# Fitting a nanobody to a charged, loop-rich surface

How does a binder grip a surface where acids and lysines lie close together among a few oily side chains? Any charge it brings may meet a partner or a repelling neighbour, and any polar group it buries must give up water. This site, built mostly of loops, belongs to a lamin tail domain-containing protein from Luteolibacter yonseiensis.

The target sequence: MKMLSLALAAFAAATVASNAQVRVTEYSHKGLFGEYFEVAYLGATGTTQDLTGWKFNDNSGTASTGIALPAVILNPNQTVIVTEISAGLFEQAWYGERGVSAPASLVDYVENNQRNLGKTDEIRIFNAGGTQVDTVSITSALDTEDAPAVLNAARTSFVFASTVAGQFKAGAPAGNGPTGSPGIVAP

The starting nanobody: QVQLVESGGGLVQAGGSLRLSCAASGLTFSNNELGWFRQAPGKEREFVAAITTSGGTYYADSVKGRFTISRDNSKNTQYLQMNSLKPEDTAVYYCAAKDYGPSDDDKERLYWGQGTQVTVSS

The two are predicted to dock like this:
């Protein structure tokens, strides 16, 4: 049976990598279903992350000009969604049209039509102290309409969600709409 | 500054057809993904149809095969052809446009029209 040393190593990894433990895990910067990005806590089992005072911005801004993330506490693999459309429209497009509820791992939303993402933009995540703890550089290679990208399993780069198992389509079941897994950290 | 103006709504009997139009000013549709959303009384706004800058189309399952989105970039106008209308299609229909740009001005936002009422009687 796994012992105290595994729990301590997992806890230490979470605390040492706290900047790397809150990550943008999915984004779509181009599409009528609204641009969105997903922020997840990837820490060890039994740890949490309080997002109170955390902010996001694009490449034009800093922590002081950033927009607040939802003031929630995340368990590992729980998420918040920053979305250009209303939470209701987002839920209808990604879950309601498929006849399902939003996943329990999706904890909250913030609506953002102020810090919109461009072709060569960044998603910047700042902790409560104002330190930039994650940065996603949007590249022309992933600049495709309605083509969400997910953080790969190694957590080193983004790939089109359509190339990763366990994704689903927004807006309609039969090959219509973008492919992604908002609310669920892709494996 | 940016205006999207819908037209072509009205009252129609079930089984009938309508064509909605959406004209833009202050925004050039050729650089935009365009779409239609709708909101029935007491419900949240929902997706209906979209057309990408390259001409790809998407439809909500409830309208697929009955509705057709199209665009005419030379007239800065998009259209929604609605055939075989049903009472459940009754809603206010909203034109939408998503502007893509490298800057952080209003042109990068999702823009909405004022809405046009479609009523389908049984």
């Amino acid at each position: 049976m796994k012992m105290l040393s595994l729990a301590l190593a997992a806890f230490a990894a979470a605390t040492v990598a706290s900047n790397a433990q809150v990550r943008v895990t999915e984004y779509s910067h181009k599409g009528l279903f609204g641009e969105y990005f997903e922020v997840a806590y990837l820490g060890a089992t039994g740890t949490t992350q309080d997002l109170t005072g955390w902010k996001f911005n694009d490449n034009s801004g800093t922590a002081s000009t950033g927009i607040a993330l939802p003031a929630v506490i995340l368990n590992p693999n729980q998420t918040v969604i920053v979305t250009e459309i209303s939470a209701g429209l987002f839920e209808q497009a990604w879950y309601g049209e498929r006849g399902v509820s939003a996943p329990a791992s999706l904890v909250d939303y913030v609506e953002n039509n102020q810090r919109n993402l461009g072709k060569t933009d960044e998603i910047r995540i700042f902790n409560a102290g104002g330190t930039q703890v994650d940065t996603v550089s949007i590249t022309s290679a992933l600049d495709t309409e309605d083509a969400p990208a997910v953080l790969n399993a190694a957590r080193t780069s983004f790939v089109f969600a359509s190339t990763v198992a366990g994704q689903f389509k927004a807006g309609a079941p039969a090959g219509n709409g973008p492919t992604g897994s908002p609310g669920i950290v892709a494996p | 500054q940016v205006q999207l103006v819908e037209s072509g709504g009205g009252l129609v009997q079930a089984g009938g057809s309508l064509r909605l139009s959406c004209a833009a000013s202050g925004l050039t549709f050729s650089n935009n993904e365009l779409g239609w959303f709708r909101q029935a009384p007491g419900k949240e706004r929902e997706f209906v149809a979209a057309i990408t800058t390259s001409g790809g189309t998407y439809y909500a399952d409830s309208v697929k095969g009955r509705f057709t989105i199209s665009r005419d970039n030379s007239k800065n106008t998009q259209y929604l052809q609605m055939n075989s209308l049903k009472p459940e299609d009754t809603a206010v229909y909203y034109c939408a446009a998503k502007d893509y740009g490298p800057s952080d001005d209003d042109k990068e936002r999702l823009y909405w029209g004022q809405g046009t009422q479609v009523t389908v009687s049984s």

Residues are numbered sequentially along each chain, not by an antibody scheme. All structures and outcomes here are computed, not measured. Each mutant is built on the running best, initially the starting design, and compared with it.

## 1. Position 110

What does glutamine in place of the binder's Leu110 do to binding? Predicted binding becomes weaker. Leu110, in CDR3, rests against target Glu84 and hydrogen-bonds to it through the backbone. Glutamine could keep that bond, so the loss may lie in leucine's nonpolar packing, but the mutant yields no reliable pose to check.

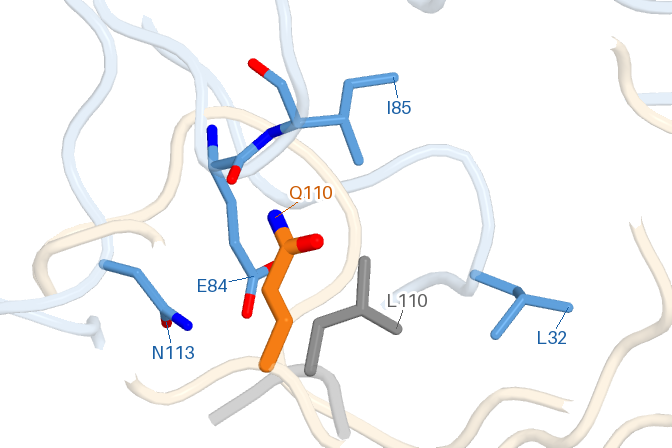
Glutamine (orange) in place of Leu110 (gray), overlaid on the earlier pose, with target Leu32, Glu84 and Ile85 (blue). In every panel, a dashed line is a polar contact in that particular model; the description keeps to bonds found in a majority of the models.

## 2. Positions 100 and 104

What should we expect from valine in place of Tyr100 together with alanine in place of Asp104? Binding is likely impaired. In CDR3, Tyr100 lies against target Lys30 and Glu145 and hydrogen-bonds to the Gly31 backbone, while Asp104 has no steady partner. Valine lacks tyrosine's reach and polarity, but the mutant's pose is uncertain and neither substitution can be blamed alone.

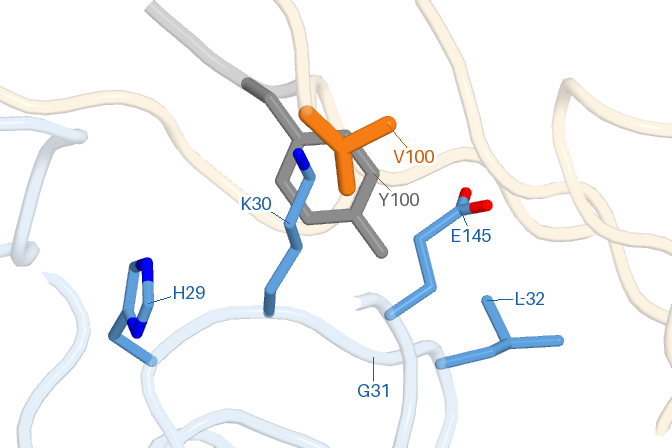
Valine in place of Tyr100, overlaid on the earlier pose, with target Lys30, Gly31 and Glu145.

## 3. Position 109

With glutamine in place of Arg109, would the binder hold on more firmly? No, about as firmly as before, by prediction. Both side chains at this CDR3 position only graze target Glu84, Asn113 and Asn116, so the positive charge seems dispensable. Elsewhere, binder Asp104 now touches target Thr120.

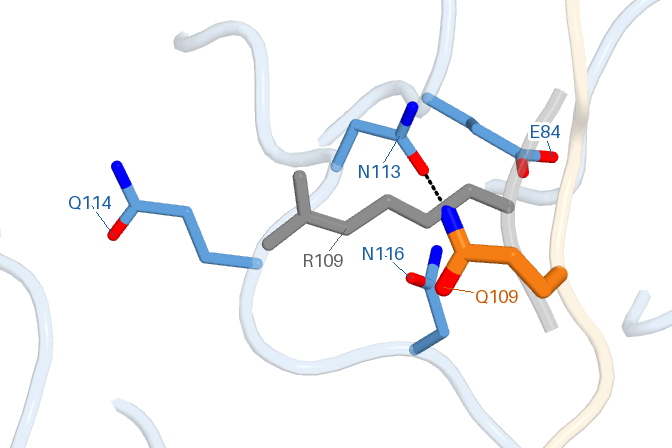
Glutamine in place of Arg109, with target Glu84, Asn113 and Asn116.

## 4. Position 109

Would ordering leucine in place of Arg109 give you a better binder? No, it is predicted to be a worse one, and it finds no dependable pose. Arginine's slight contacts do not explain this. Since glutamine is tolerated, the position may favor a flexible, polar side chain.

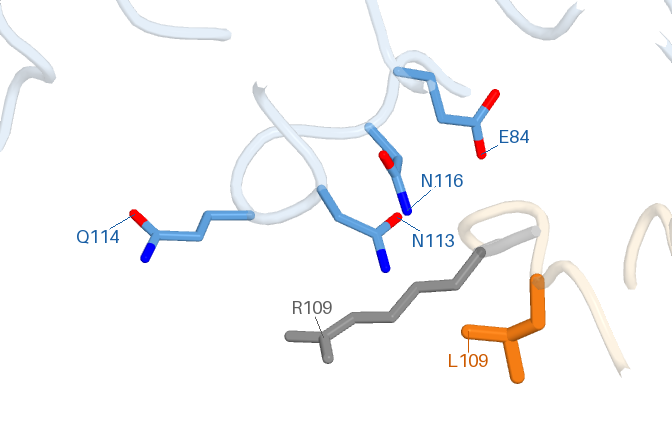
Leucine in place of Arg109, with target Glu84, Asn113 and Asn116.

## 5. Position 100

Would a mutant with aspartate in place of Tyr100 bind better or worse than the running best? Neither; it is computed to be about the same. Aspartate gives up tyrosine's contacts with target Gly31 and Glu145 but forms a salt bridge with target Lys30. The gain plausibly offsets the loss, and Tyr100 stays.

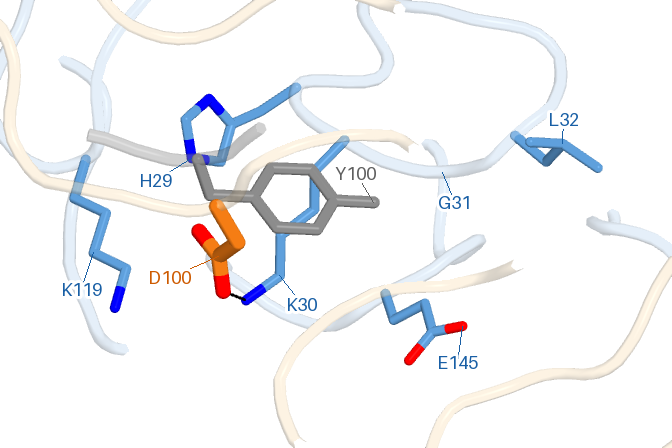
Aspartate in place of Tyr100, with target Lys30, Gly31 and Glu145.

## 6. Position 52

How does lysine in place of Thr52 affect binding? Predicted binding becomes far stronger. This CDR2 threonine simply leans on target Glu145. Lysine keeps that contact, reaches target Asp146 for a salt bridge and hydrogen-bonds to the target's Asn176 backbone. A long, positive side chain probably suits this acidic pair.

Binder Phe37 and Phe47 also gain packing, although binder Glu33 loses a hydrogen bond. This mutant becomes the running best.

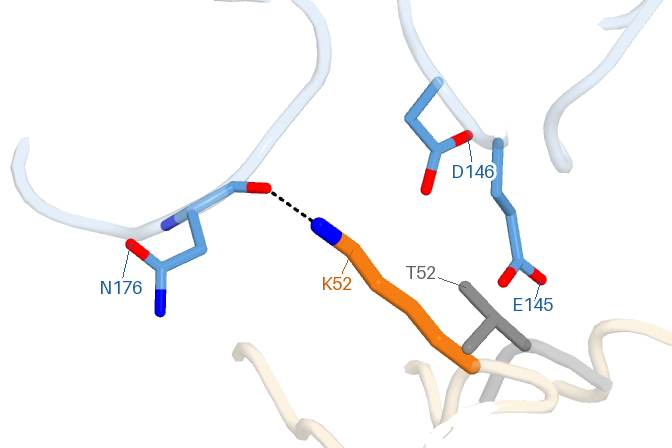
Lysine in place of Thr52, with target Glu145, Asp146 and Asn176.

## 7. Position 58

What is the outlook for leucine in place of Tyr58? Binding is likely impaired. The CDR2 tyrosine covers target Phe33, Ala172, Asn176, Gly177 and Pro178, whereas leucine meets Phe33, Gly175 and Gly177. Farther off, binder Lys98 loses its packing on target Lys30, and binder Glu108 its salt bridge to that lysine. These distant losses may matter as much as the local ones.

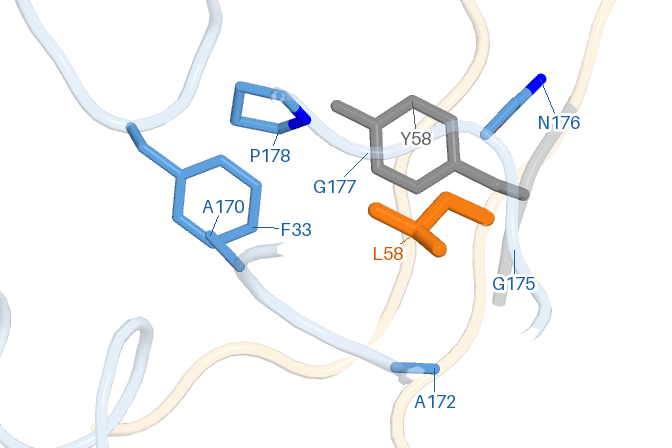
Leucine in place of Tyr58, with target Phe33, Ala172 and Gly175 through Pro178.

## 8. Positions 28 and 108

Would serine in place of Thr28, with tyrosine in place of Glu108, tighten the hold? Yes, the modelled hold is firmer. Position 28, in CDR1, makes no steady contact either way. In CDR3, Glu108 forms salt bridges with target Lys30 and Lys119 but sits near the like charge of target Asp143.

Tyrosine removes that repulsion, packs against target His29, Lys30, Gly118 and Lys119, and keeps a backbone hydrogen bond with target Leu117. Binder Asp104 now pairs with Lys119. The contacts point to Tyr108, though neither substitution is tested alone. Both enter the running best.

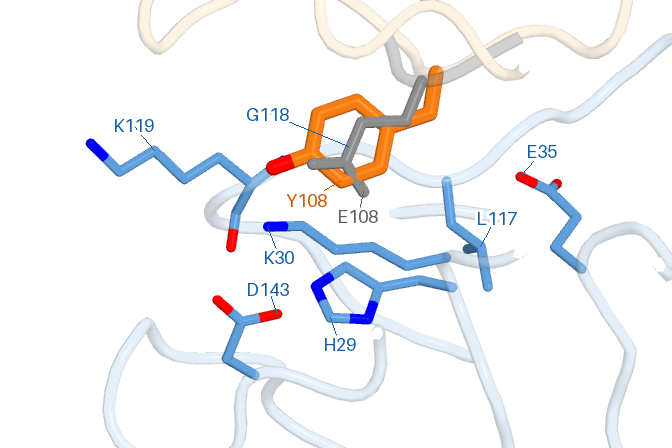
Tyrosine in place of Glu108, with target His29, Lys30, Lys119 and Asp143.

## 9. Position 108

Does phenylalanine in place of Tyr108 make a better binder? No, the prediction is an equivalent one. The ring keeps the same target neighbours and the backbone bond to Leu117, suggesting that the hydroxyl adds little here. Tyr108 is retained.

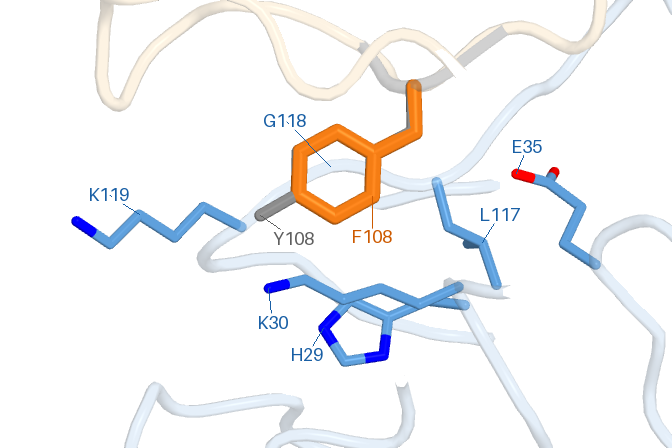
Phenylalanine in place of Tyr108, with target His29, Lys30 and Leu117 through Lys119.

## 10. Positions 58 and 109

Would leucine in place of Tyr58, plus tyrosine in place of Arg109, bind better or worse? Far worse, by prediction, with no trustworthy pose. In the running best, Tyr58 lies on target Asn176, Gly177 and Pro178, and Arg109 hydrogen-bonds to target Asn116. This mutant alone cannot tell us which substitution is costly.

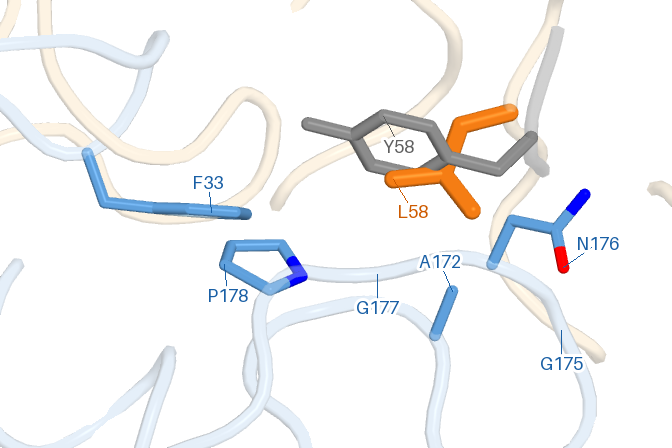
Leucine in place of Tyr58, overlaid on the earlier pose, with target Phe33, Ala172 and Gly175 through Pro178.

## 11. Position 58

What follows from leucine in place of Tyr58 alone, on the present running best? Predicted binding becomes stronger. Leucine leaves target Pro178 but adds Ala172 and Gly175 while keeping Asn176 and Gly177. Binder Glu33 regains its hydrogen bond to the target's Leu32 backbone, and binder Tyr100 gains one to target Glu145, though binder Lys52 loses some contacts.

This substitution fared worse in mutant 7, before Ser28 and Tyr108 arrived, so its value apparently depends on the rest of the binder. The result also implicates Tyr109, alone or in combination, in mutant 10. Leu58 joins the running best.

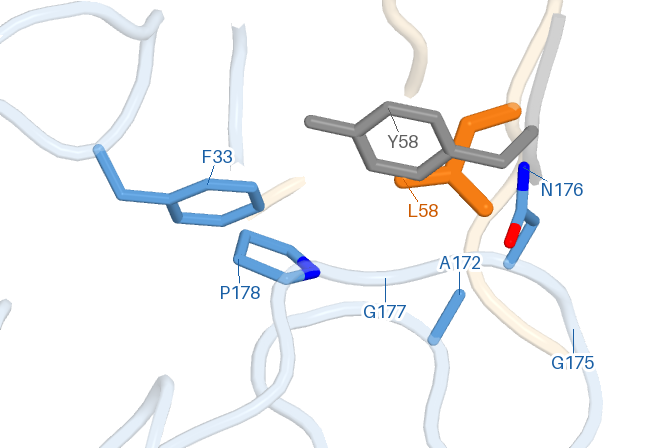
Leucine in place of Tyr58, with target Ala172 and Gly175 through Pro178.

## 12. Position 108

What should we expect from isoleucine in place of Tyr108? Binding is likely much impaired. Isoleucine keeps most of tyrosine's neighbours but loses its present contact and hydrogen bond with target Asp143. The salt bridge from binder Asp104 to target Lys119 also goes. Since phenylalanine does well without a hydroxyl, a flat ring probably fits here better than a branched side chain.

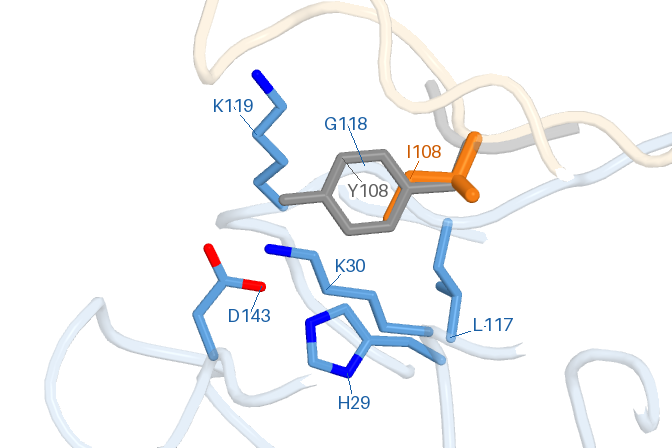
Isoleucine in place of Tyr108, with target His29, Lys30, Lys119 and Asp143.

## 13. Position 58

Would methionine in place of Leu58 give a firmer hold? No, the computed hold is about as firm. Methionine keeps target Asn176 but trades Ala172, Gly175 and Gly177 for Asp146, while the backbone of binder Thr57 gains a hydrogen bond to Asn176. The exchange looks even, and Leu58 stays.

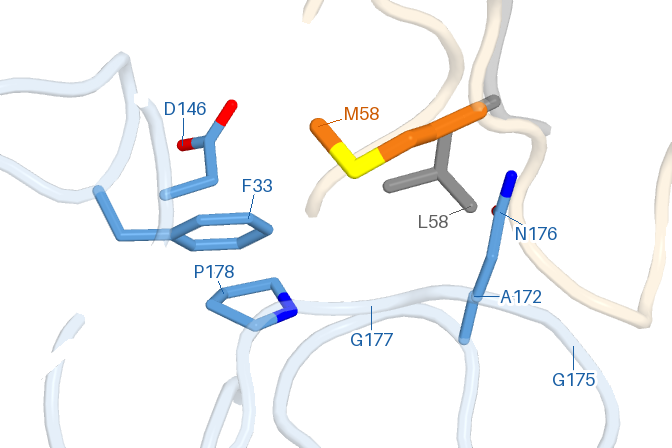
Methionine in place of Leu58, with target Asp146, Ala172 and Gly175 through Gly177.

## 14. Position 53

Would ordering aspartate in place of Thr53 get you a better binder? No, a far worse one is predicted. This CDR2 threonine packs against target Glu145 and hydrogen-bonds to it through both backbone and side chain. Aspartate hardly reaches it, probably because a hydrogen-bond donor has been replaced by a repelling negative charge.

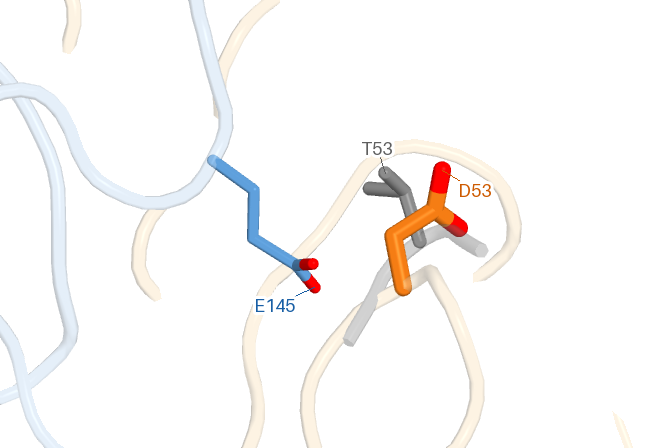
Aspartate in place of Thr53, with target Glu145.

## 15. Position 107

Would the mutant with leucine in place of Lys107 bind better or worse? Far worse, in the model. This CDR3 lysine forms salt bridges with target Asp58 and Asp121, hydrogen-bonds to target Asn59 and packs on target Asn116. Leucine only brushes target Asn116, Leu117 and Gly118, presumably leaving both acids without their partner.

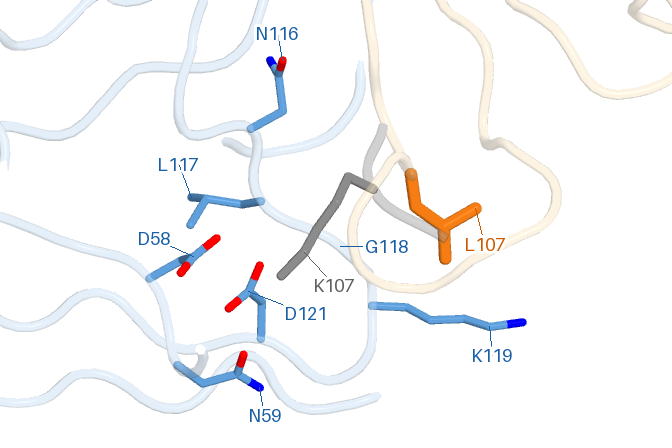
Leucine in place of Lys107, with target Asp58, Asn59, Asn116 and Asp121.

## What this target wants

The best design overall is mutant 11, which carries Ser28, Lys52, Leu58 and Tyr108. It has a confidently modelled interface and is predicted to bind far better than the start.

Its sequence: QVQLVESGGGLVQAGGSLRLSCAASGLSFSNNELGWFRQAPGKEREFVAAIKTSGGTLYADSVKGRFTISRDNSKNTQYLQMNSLKPEDTAVYYCAAKDYGPSDDDKYRLYWGQGTQVTVSS

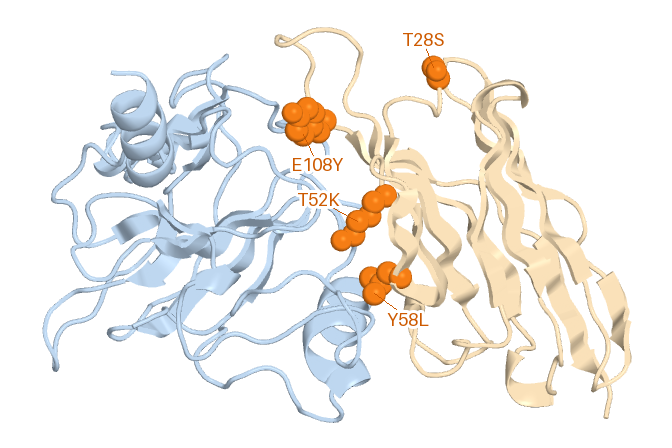
The final complex, with the target pale blue, the binder pale orange and side chains that differ from the start as orange spheres.

The predictions favor lysines facing the target's acids: binder Lys107 at Asp58 and Asp121, and binder Lys52 by Asp146, although the final model shows only packing there. They favor binder Thr53 donating hydrogen bonds to target Glu145, an aromatic ring at 108 against target Lys30 and Lys119, and leucine at 110 by target Glu84. Position 100 accepts tyrosine or aspartate, and 109 arginine or glutamine. Leucine or methionine suits 58 once Ser28 and Tyr108 are present.

Binder Phe37, Phe47 and Trp112 cover the target's oily Leu32, Phe33 and Leu89, and binder Lys98 pairs with target Glu84, but none of these positions is tested.

The predictions argue against an acid at 53, leucine at 107 or 109, isoleucine at 108 and glutamine at 110. They also warn against assuming that a substitution keeps its effect once the rest of the binder changes.